The target is UPF0235 protein HKL88_03175 from a Bacteroidia bacterium.

Target sequence: MLVIFVKVKPGASHNELHVESPNMLSVKIKAKPVDGQANRYLVDYLAEKLNISRSKITIQKGASSRMKRIALGMVQSEWDEILKKISA

Starting nanobody, numbered sequentially along the chain: QVQLQESGGGLVQAGGSLRLSCKASGITVSSYTMTWYRQAPGKERELVALIDSKDDTDTVDSVKGRFTISRDNVQNTVYLEMNNLKPEDTAVYYCNAFSDYSVPDYWGQGTQVTVSS

In silico complex, binder last:
């Protein structure tokens, strides 16, 4: 189980993902920061953008925070490959 | 004007300790997620530790148990206490304030930490 951190900017005009570092993503999502809707939207967006199953993405900490600790159901080498693809 | 000023870096032998400070002006550190990053020569900048506006803290596994982030709201300052330093901790350490999504984060200019074996 690999851990990364995600900065979330809800209520954006478009979805967008930037790699700030190998363990930190910055994500803009169109969903408003209301209840659990933004978190579900975030997970859906990450699954789509990273091309992985939603079941591999767990918010461990920061559900009500704009900085989230996220567990990925993968090993470091798999994450390194994903980073190469989304950074290209 | 927002300014983040790091200090406390330097040269230290392996096994030693340092305490970094990030003094803020123009913002209140208790209202932000404050983060320490580091960048070693030839490497990508990486997150090291954070403290959110609710005083919850987190650290990356490579420094867990060795580094502690804290905040002094009276002095408007964030600290990174680094113990049992290793040569691989050698880097420029940057303070960051995570703010409104409509503006960029605030960054300090960095402080060098060099750990000799």
């Amino acid at each position: 189980m690999l851990v990364i951190f995600v900065k979330v900017k809800p209520g954006a005009s478009h979805n967008e993902l930037h790699v700030e570092s190998p363990n930190m993503l910055s994500v803009k999502i169109k969903a408003k920061p209301v209840d659990g809707q933004a978190n579900r939207y975030l997970v859906d967006y990450l699954a789509e953008k990273l091309n992985i199953s939603r079941s591999k993405i767990t918010i461990q900490k920061g559900a009500s925070s704009r900085m989230k600790r996220i567990a990925l159901g993968m090993v470091q080498s798999e994450w390194d490959e994903i980073l190469k693809k989304i950074s290209a | 004007q927002v300014q983040l000023q790091e200090s406390g870096g330097g040269l230290v032998q392996a096994g030693g300790s340092l305490r970094l400070s990030c003094k803020a002006s123009g913002i209140t550190v208790s209202s932000y997620t404050m983060t320490w990053y580091r960048q070693a020569p030839g490497k990508e900048r990486e997150l090291v530790a954070l403290i959110d506006s609710k005083d919850d803290t987190d650290t990356v596994d490579s420094v867990k148990g060795r580094f502690t982030i804290s905040r002094d709201n009276v002095q408007n300052t964030v600290y990174l206490e680094m113990n049992n330093l290793k040569p691989e901790d050698t880097a420029v350490y940057y303070c960051n304030a995570f703010s409104d999504y409509s503006v960029p984060d605030y960054w300090g200019q960095g402080t060098q930490v060099t750990v000799s074996s």

All structures and outcomes described here are computational predictions, and none has been confirmed by experiment.

## Candidate 1

With the binder swaps D58->L and F98->Q, predicted binding deteriorates sharply. In the parent, here the starting design, D58 in CDR2 lies against target F5 and forms a salt bridge with target R69, while F98 in CDR3 rests on target K7 and R66. The candidate cannot be placed reliably on the target. Losing either the charge or the ring could be responsible, and neither swap is kept.

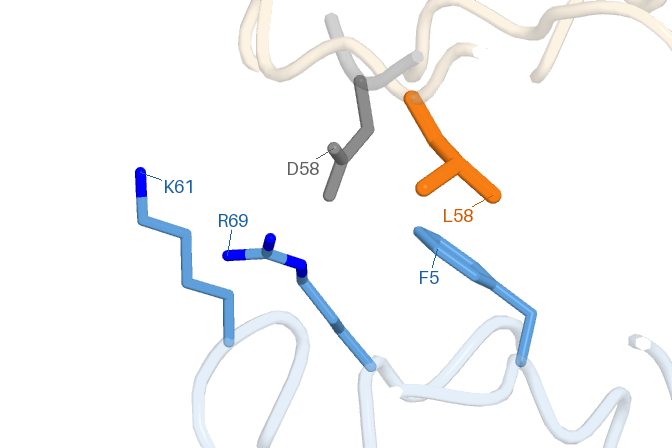
D58->L near target F5, K61 and R69, with the old side chain in gray, the new one in orange and target residues in blue. Each close-up shows one of several predicted models, with close polar atoms joined by dashes; the text goes by what most predictions agree on, which may be fewer bonds.

## Candidate 2

The Y101->D candidate is predicted to outperform the parent. In CDR3, Y101 hydrogen-bonds to the backbone of target V8 and leans on V8 and K9. Aspartate makes no lasting contact, although binder F98 now reaches target K9. A small acidic residue may suit the basic surroundings of target K9 and R66 better than a bulky ring. This candidate becomes the parent.

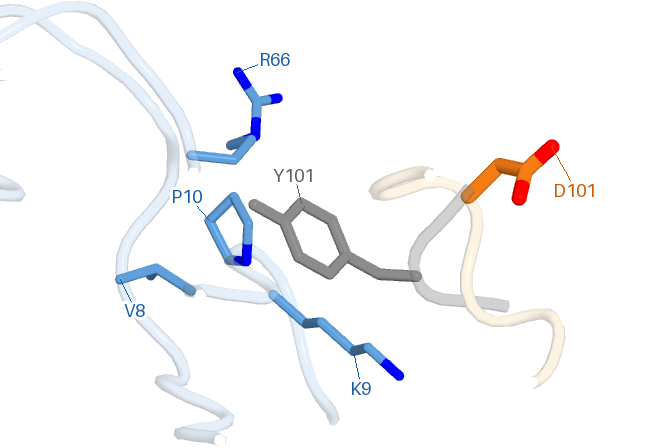
Y101->D with target V8, K9, P10 and R66.

## Candidate 3

Once V103->G and P104->G are introduced, the nanobody is expected to bind more tightly. These CDR3 positions contribute little directly: V103 grazes target K9, G103 grazes target P10 and R66, and position 104 stays unengaged. Elsewhere, binder D56 gains a salt bridge to target K61, N96 a hydrogen bond to target K7, and F98 contact with target M67, while framework contacts with target P22, N23 and M24 lapse. Glycine's flexibility may let the loop settle differently. Both swaps are carried forward.

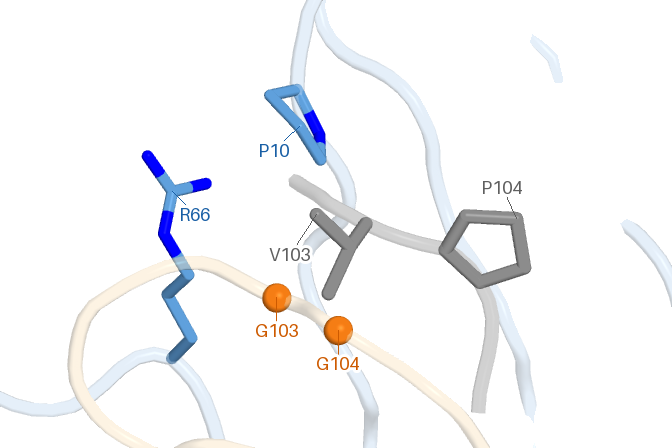
V103->G and P104->G near target P10 and R66, with the old binder laid onto the new pose.

## Candidate 4

For the D52->E and F98->S variant, binding is predicted to weaken. In CDR2, the salt bridge from D52 to target K61 gives way to a hydrogen bond from E52 to target S65. Serine at 98 hydrogen-bonds to target K7 but lacks the ring that spans target K7, K9, R66 and M67. The binder shifts and loses the D56 and N96 interactions just gained. Either swap could drive this, and the parent stays.

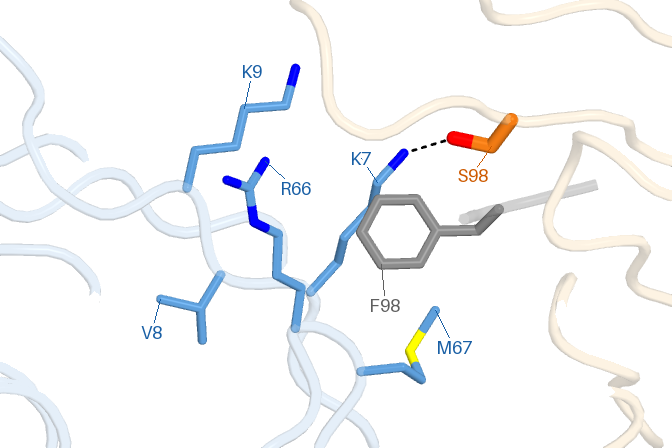
F98->S with target K7, V8, K9, R66 and M67.

## Candidate 5

The S99->D candidate underperforms the parent in the prediction. S99 in CDR3 only brushes target R66, and aspartate finds no steady partner. Binder N96 loses its hydrogen bond to target K7, F98 leaves target K9, and the backbone bond between binder D100 and target R66 disappears. The cost therefore seems indirect, arising from how this parent's loop sits. The swap is dropped.

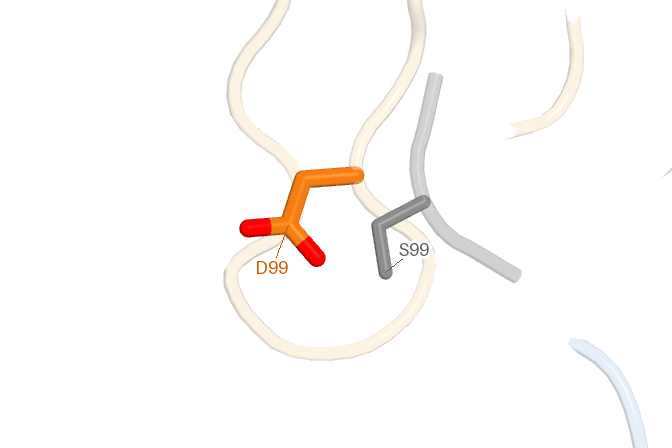
S99->D, with no target residue close enough to be drawn.

## Candidate 6

Introducing D58->M and D100->W gives a much weaker predicted binder. Methionine cannot reproduce the salt bridge from D58 to target R69, and tryptophan adds considerable bulk where the D100 backbone bonds to that of target R66. No dependable complex emerges, so the new contacts are unknown and the two effects cannot be separated. The parent is retained.

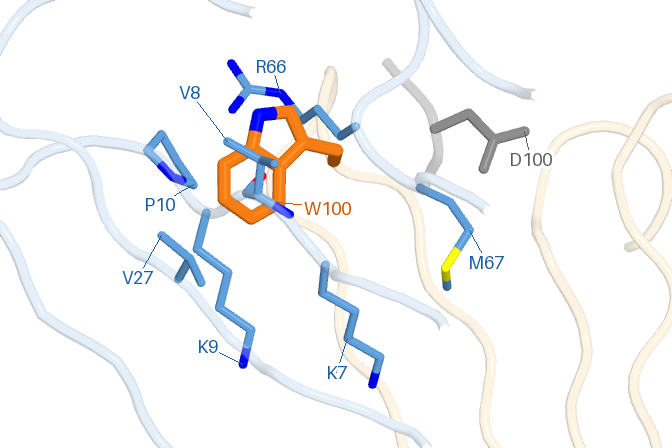
D100->W laid onto the parent's pose, near target K7, V8, K9, P10, R66 and M67.

## Candidate 7

With D100->T and S102->K, both in CDR3, computed binding falls steeply. T100 touches target K9 and hydrogen-bonds to target R66, in place of the parent's backbone-to-backbone bond. S102 skims target P10 and R66, whereas lysine makes no stable contact. Together the swaps remove a negative charge and add a positive one beside a basic patch, which plausibly explains the decline. Neither is kept.

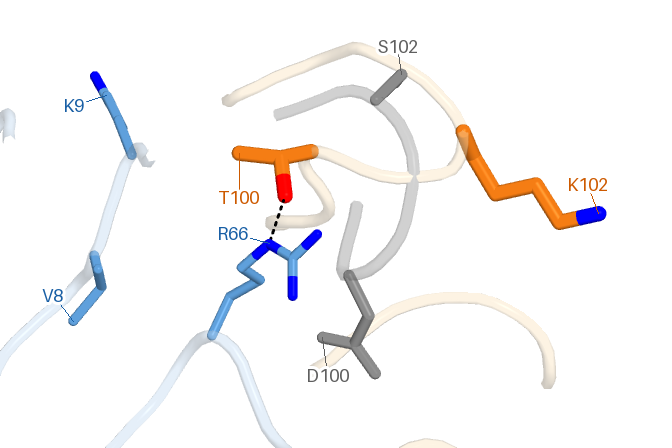
D100->T and S102->K near target V8, K9 and R66, with the old binder laid onto the new pose.

## Candidate 8

The candidate carrying T33->I and S102->D is predicted to perform about like the parent. Position 33 in CDR1 meets target M67 as either threonine or isoleucine, and position 102 remains at the fringe of target P10 and R66. Framework Y37 gains a hydrogen bond to target E20, while binder D100 loses its backbone bond to target R66. Gains and losses may cancel, and the parent is unchanged.

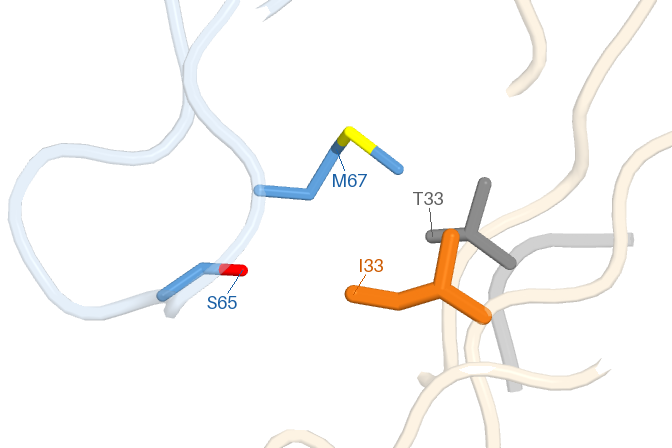
T33->I with target S65 and M67.

## Candidate 9

After F98->M and S99->G, the nanobody is expected to bind less tightly. Methionine still reaches target K7, R66 and M67, but not K9. G99 forms a backbone hydrogen bond to target R66, which serine only brushes. The pose moves, and binder T33, D56 and N96 lose contacts. A flat ring may seat the loop better than a flexible chain does, although the glycine could also contribute. Both swaps are discarded.

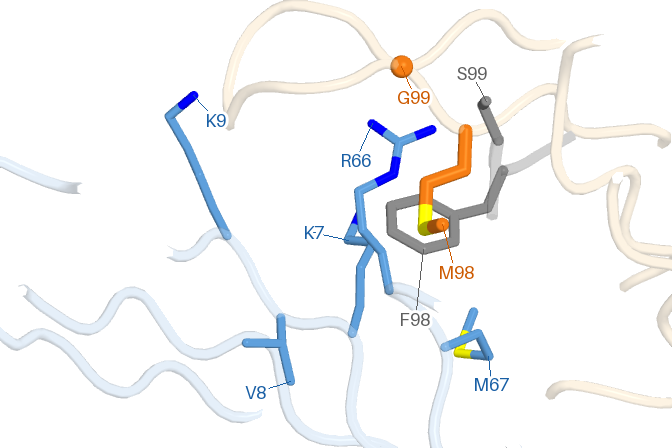
F98->M and S99->G with target K7, V8, K9, R66 and M67.

## Candidate 10

For the V29->F and Y32->H variant, predicted binding improves. Neither CDR1 position holds a steady contact with the target before or after. Framework Y37 gains a hydrogen bond to target E20, and framework L47 regains contact with target M24. The effect is presumably indirect, and the contacts do not show how it arises. This candidate becomes the parent.

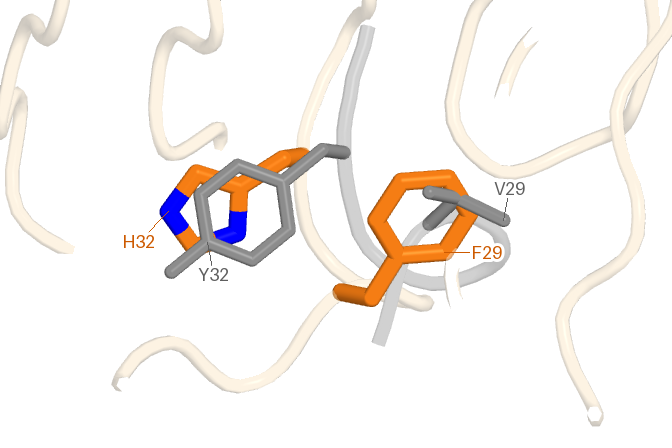
V29->F and Y32->H, with no target residue close enough to be drawn.

## Candidate 11

Assessed on the new parent, S99->D is predicted to make little difference. Serine and aspartate both just reach target R66, and the other contacts hold. The same swap is harmful in candidate 5, so its effect appears to depend on the rest of the binder. S99 is retained.

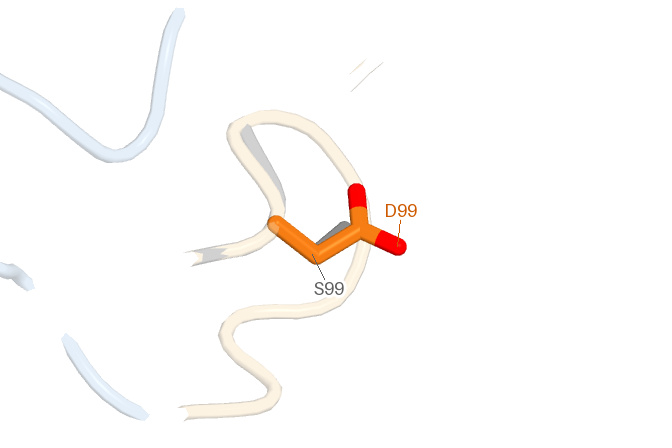
S99->D, with no target residue near enough to show.

## Candidate 12

Once D100->Y is introduced, modelled binding becomes far weaker. Tyrosine lies against target S65, but the backbone bond to target R66 is gone, and binder D56 loses its close packing with target K61. This single swap shows that position 100 matters in itself. Together with the tryptophan and threonine candidates, it suggests that a small acidic residue fits best beside R66. The parent stays.

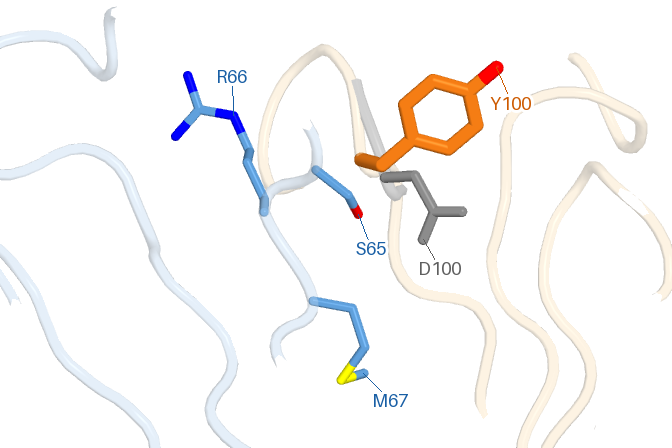
D100->Y with target S65, R66 and M67.

## Candidate 13

With T57->P and S99->D, predicted binding persists essentially unchanged. Position 57 in CDR2 has no steady target contact as either residue, and position 99 remains marginal to target R66. Binder D58, next to the proline, adds a salt bridge to target K61 without any overall benefit. The pair is not adopted.

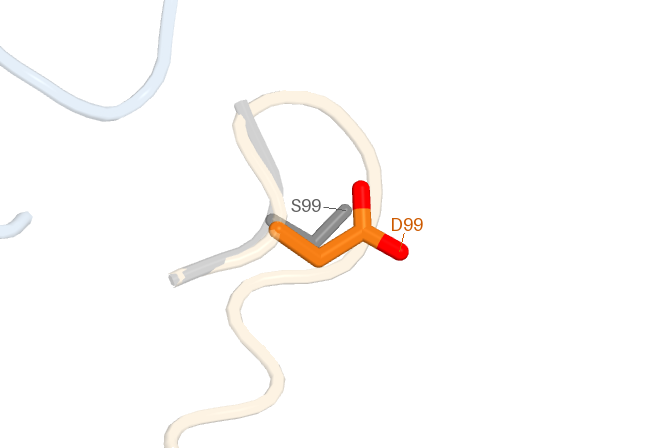
S99->D, drawn without target residues because none is close enough.

## Candidate 14

The D58->R and D105->Y candidate is predicted to fall far below the parent. D105 in CDR3 lies along target K7 and K9 and forms salt bridges with both, despite the nearby like charge of target E20. Tyrosine removes that pairing, and arginine at 58 would be expected to repel target R69. The candidate has no trustworthy bound arrangement, so these explanations remain inferences. Both aspartates are retained.

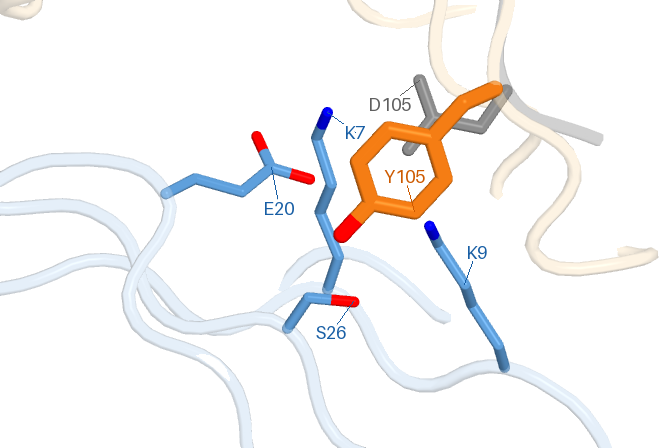
D105->Y laid onto the parent's pose, near target K7, K9, E20 and S26.

## Candidate 15

Introducing D56->F and D58->Q yields a weaker predicted binder. F56 rests on target R69 instead of pairing with target K61, and Q58 keeps contact with target F5 but forms no salt bridge to R69. Binder D52 also loses its bridge to target K61, and D100 its backbone bond to target R66. Nonpolar contact apparently does not make up for the lost CDR2 charges. The parent is kept.

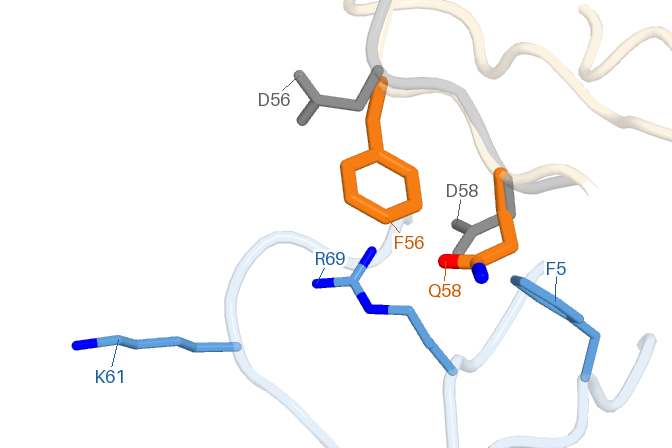
D56->F and D58->Q with target F5, K61 and R69.

## Candidate 16

For the T33->I and T57->P variant, binding is predicted to strengthen. Isoleucine keeps the contact with target M67 and offers it a more hydrophobic surface, while the previously unengaged position 57 now grazes target K61. Binder L50 gains contact with target M67, D58 a salt bridge to target K61, and D100 a hydrogen bond to target S65. In exchange, binder D52 loses its bridge to target K61 and F98 leaves target M67. Each swap appears earlier in a neutral pair, so neither can be credited alone. Both enter the new parent.

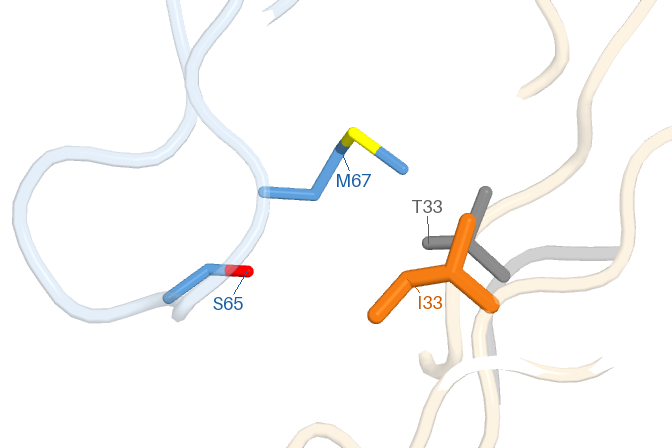
T33->I beside target S65 and M67.

## Candidate 17

The D58->T and G103->S candidate underperforms the parent by a wide predicted margin. Threonine still touches target F5 but forfeits the salt bridges to target K61 and R69. Like glycine, serine at 103 hardly meets the target, yet binder D101 loses a backbone hydrogen bond to target R66, and D105 lets go of target K9. Lost charge and a less flexible CDR3 may both contribute. Neither swap is kept.

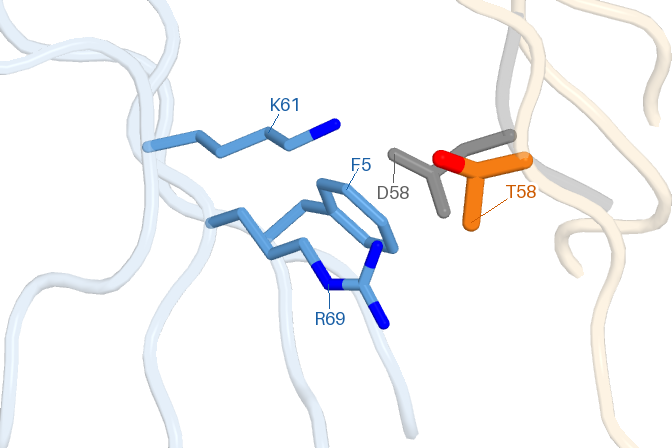
D58->T with target F5, K61 and R69.

## Candidate 18

Once L50->V and D105->G are introduced, predicted binding is much weaker. Valine in CDR2 preserves leucine's contacts with target F5 and M67, whereas glycine gives up the salt bridges and packing with target K7 and K9. Binder Y37, N96 and F98 also lose contacts. The missing aspartate is the likelier cause, though it is not tested alone. The parent stays.

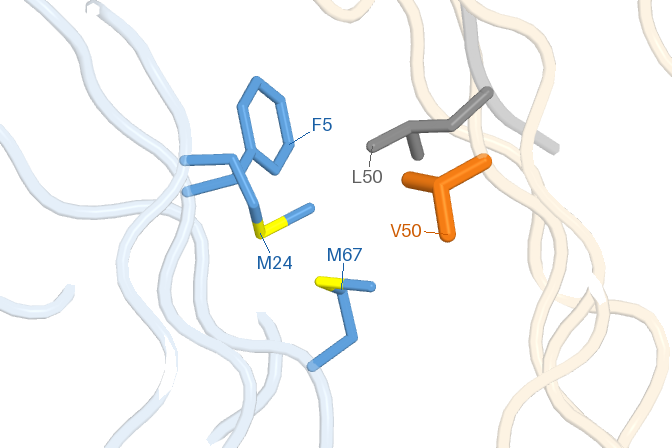
L50->V with target F5, M24 and M67.

## Final design and target preferences

The best design is candidate 16, which carries V29->F, Y32->H, T33->I, T57->P, Y101->D, V103->G and P104->G. It is predicted to bind far better than the starting nanobody, and its interface is modelled with confidence.

Final sequence: QVQLQESGGGLVQAGGSLRLSCKASGITFSSHIMTWYRQAPGKERELVALIDSKDDPDTVDSVKGRFTISRDNVQNTVYLEMNNLKPEDTAVYYCNAFSDDSGGDYWGQGTQVTVSS

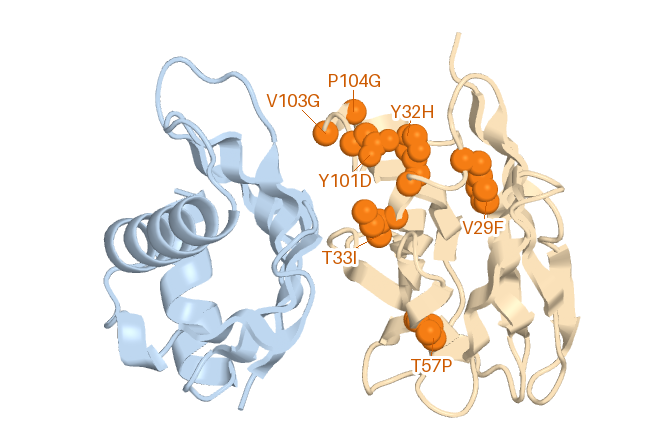
The final complex, with the target in pale blue, the binder in pale orange and side chains that differ from the start as orange spheres.

The predictions favor a binder that meets this target's basic residues with aspartates. Binder D56 pairs with target K61, D58 with target K61 and R69, and D105 with target K7 and K9, while D100 hydrogen-bonds to target S65 and R66. Every candidate that replaces one of these fares worse, although only D100 is changed in isolation. At 101, aspartate is preferred to tyrosine.

Around these charges, the modelled interface uses an aromatic ring at binder 98 against target K7, K9 and R66, and aliphatic side chains at binder 33, 47 and 50 over target F5 and M67. Binder Y37 and N96 add hydrogen bonds to target E20 and K7, respectively. Glycines at 103 and 104, F29 with H32, and P57 with I33 are each favored as pairs, probably in part through loop shape.

The predictions argue against neutralizing or reversing the key acidic positions, placing a large aromatic residue at 100, or giving up the ring at 98. Extra negative charge without a partner, as at 99, brings no predicted gain.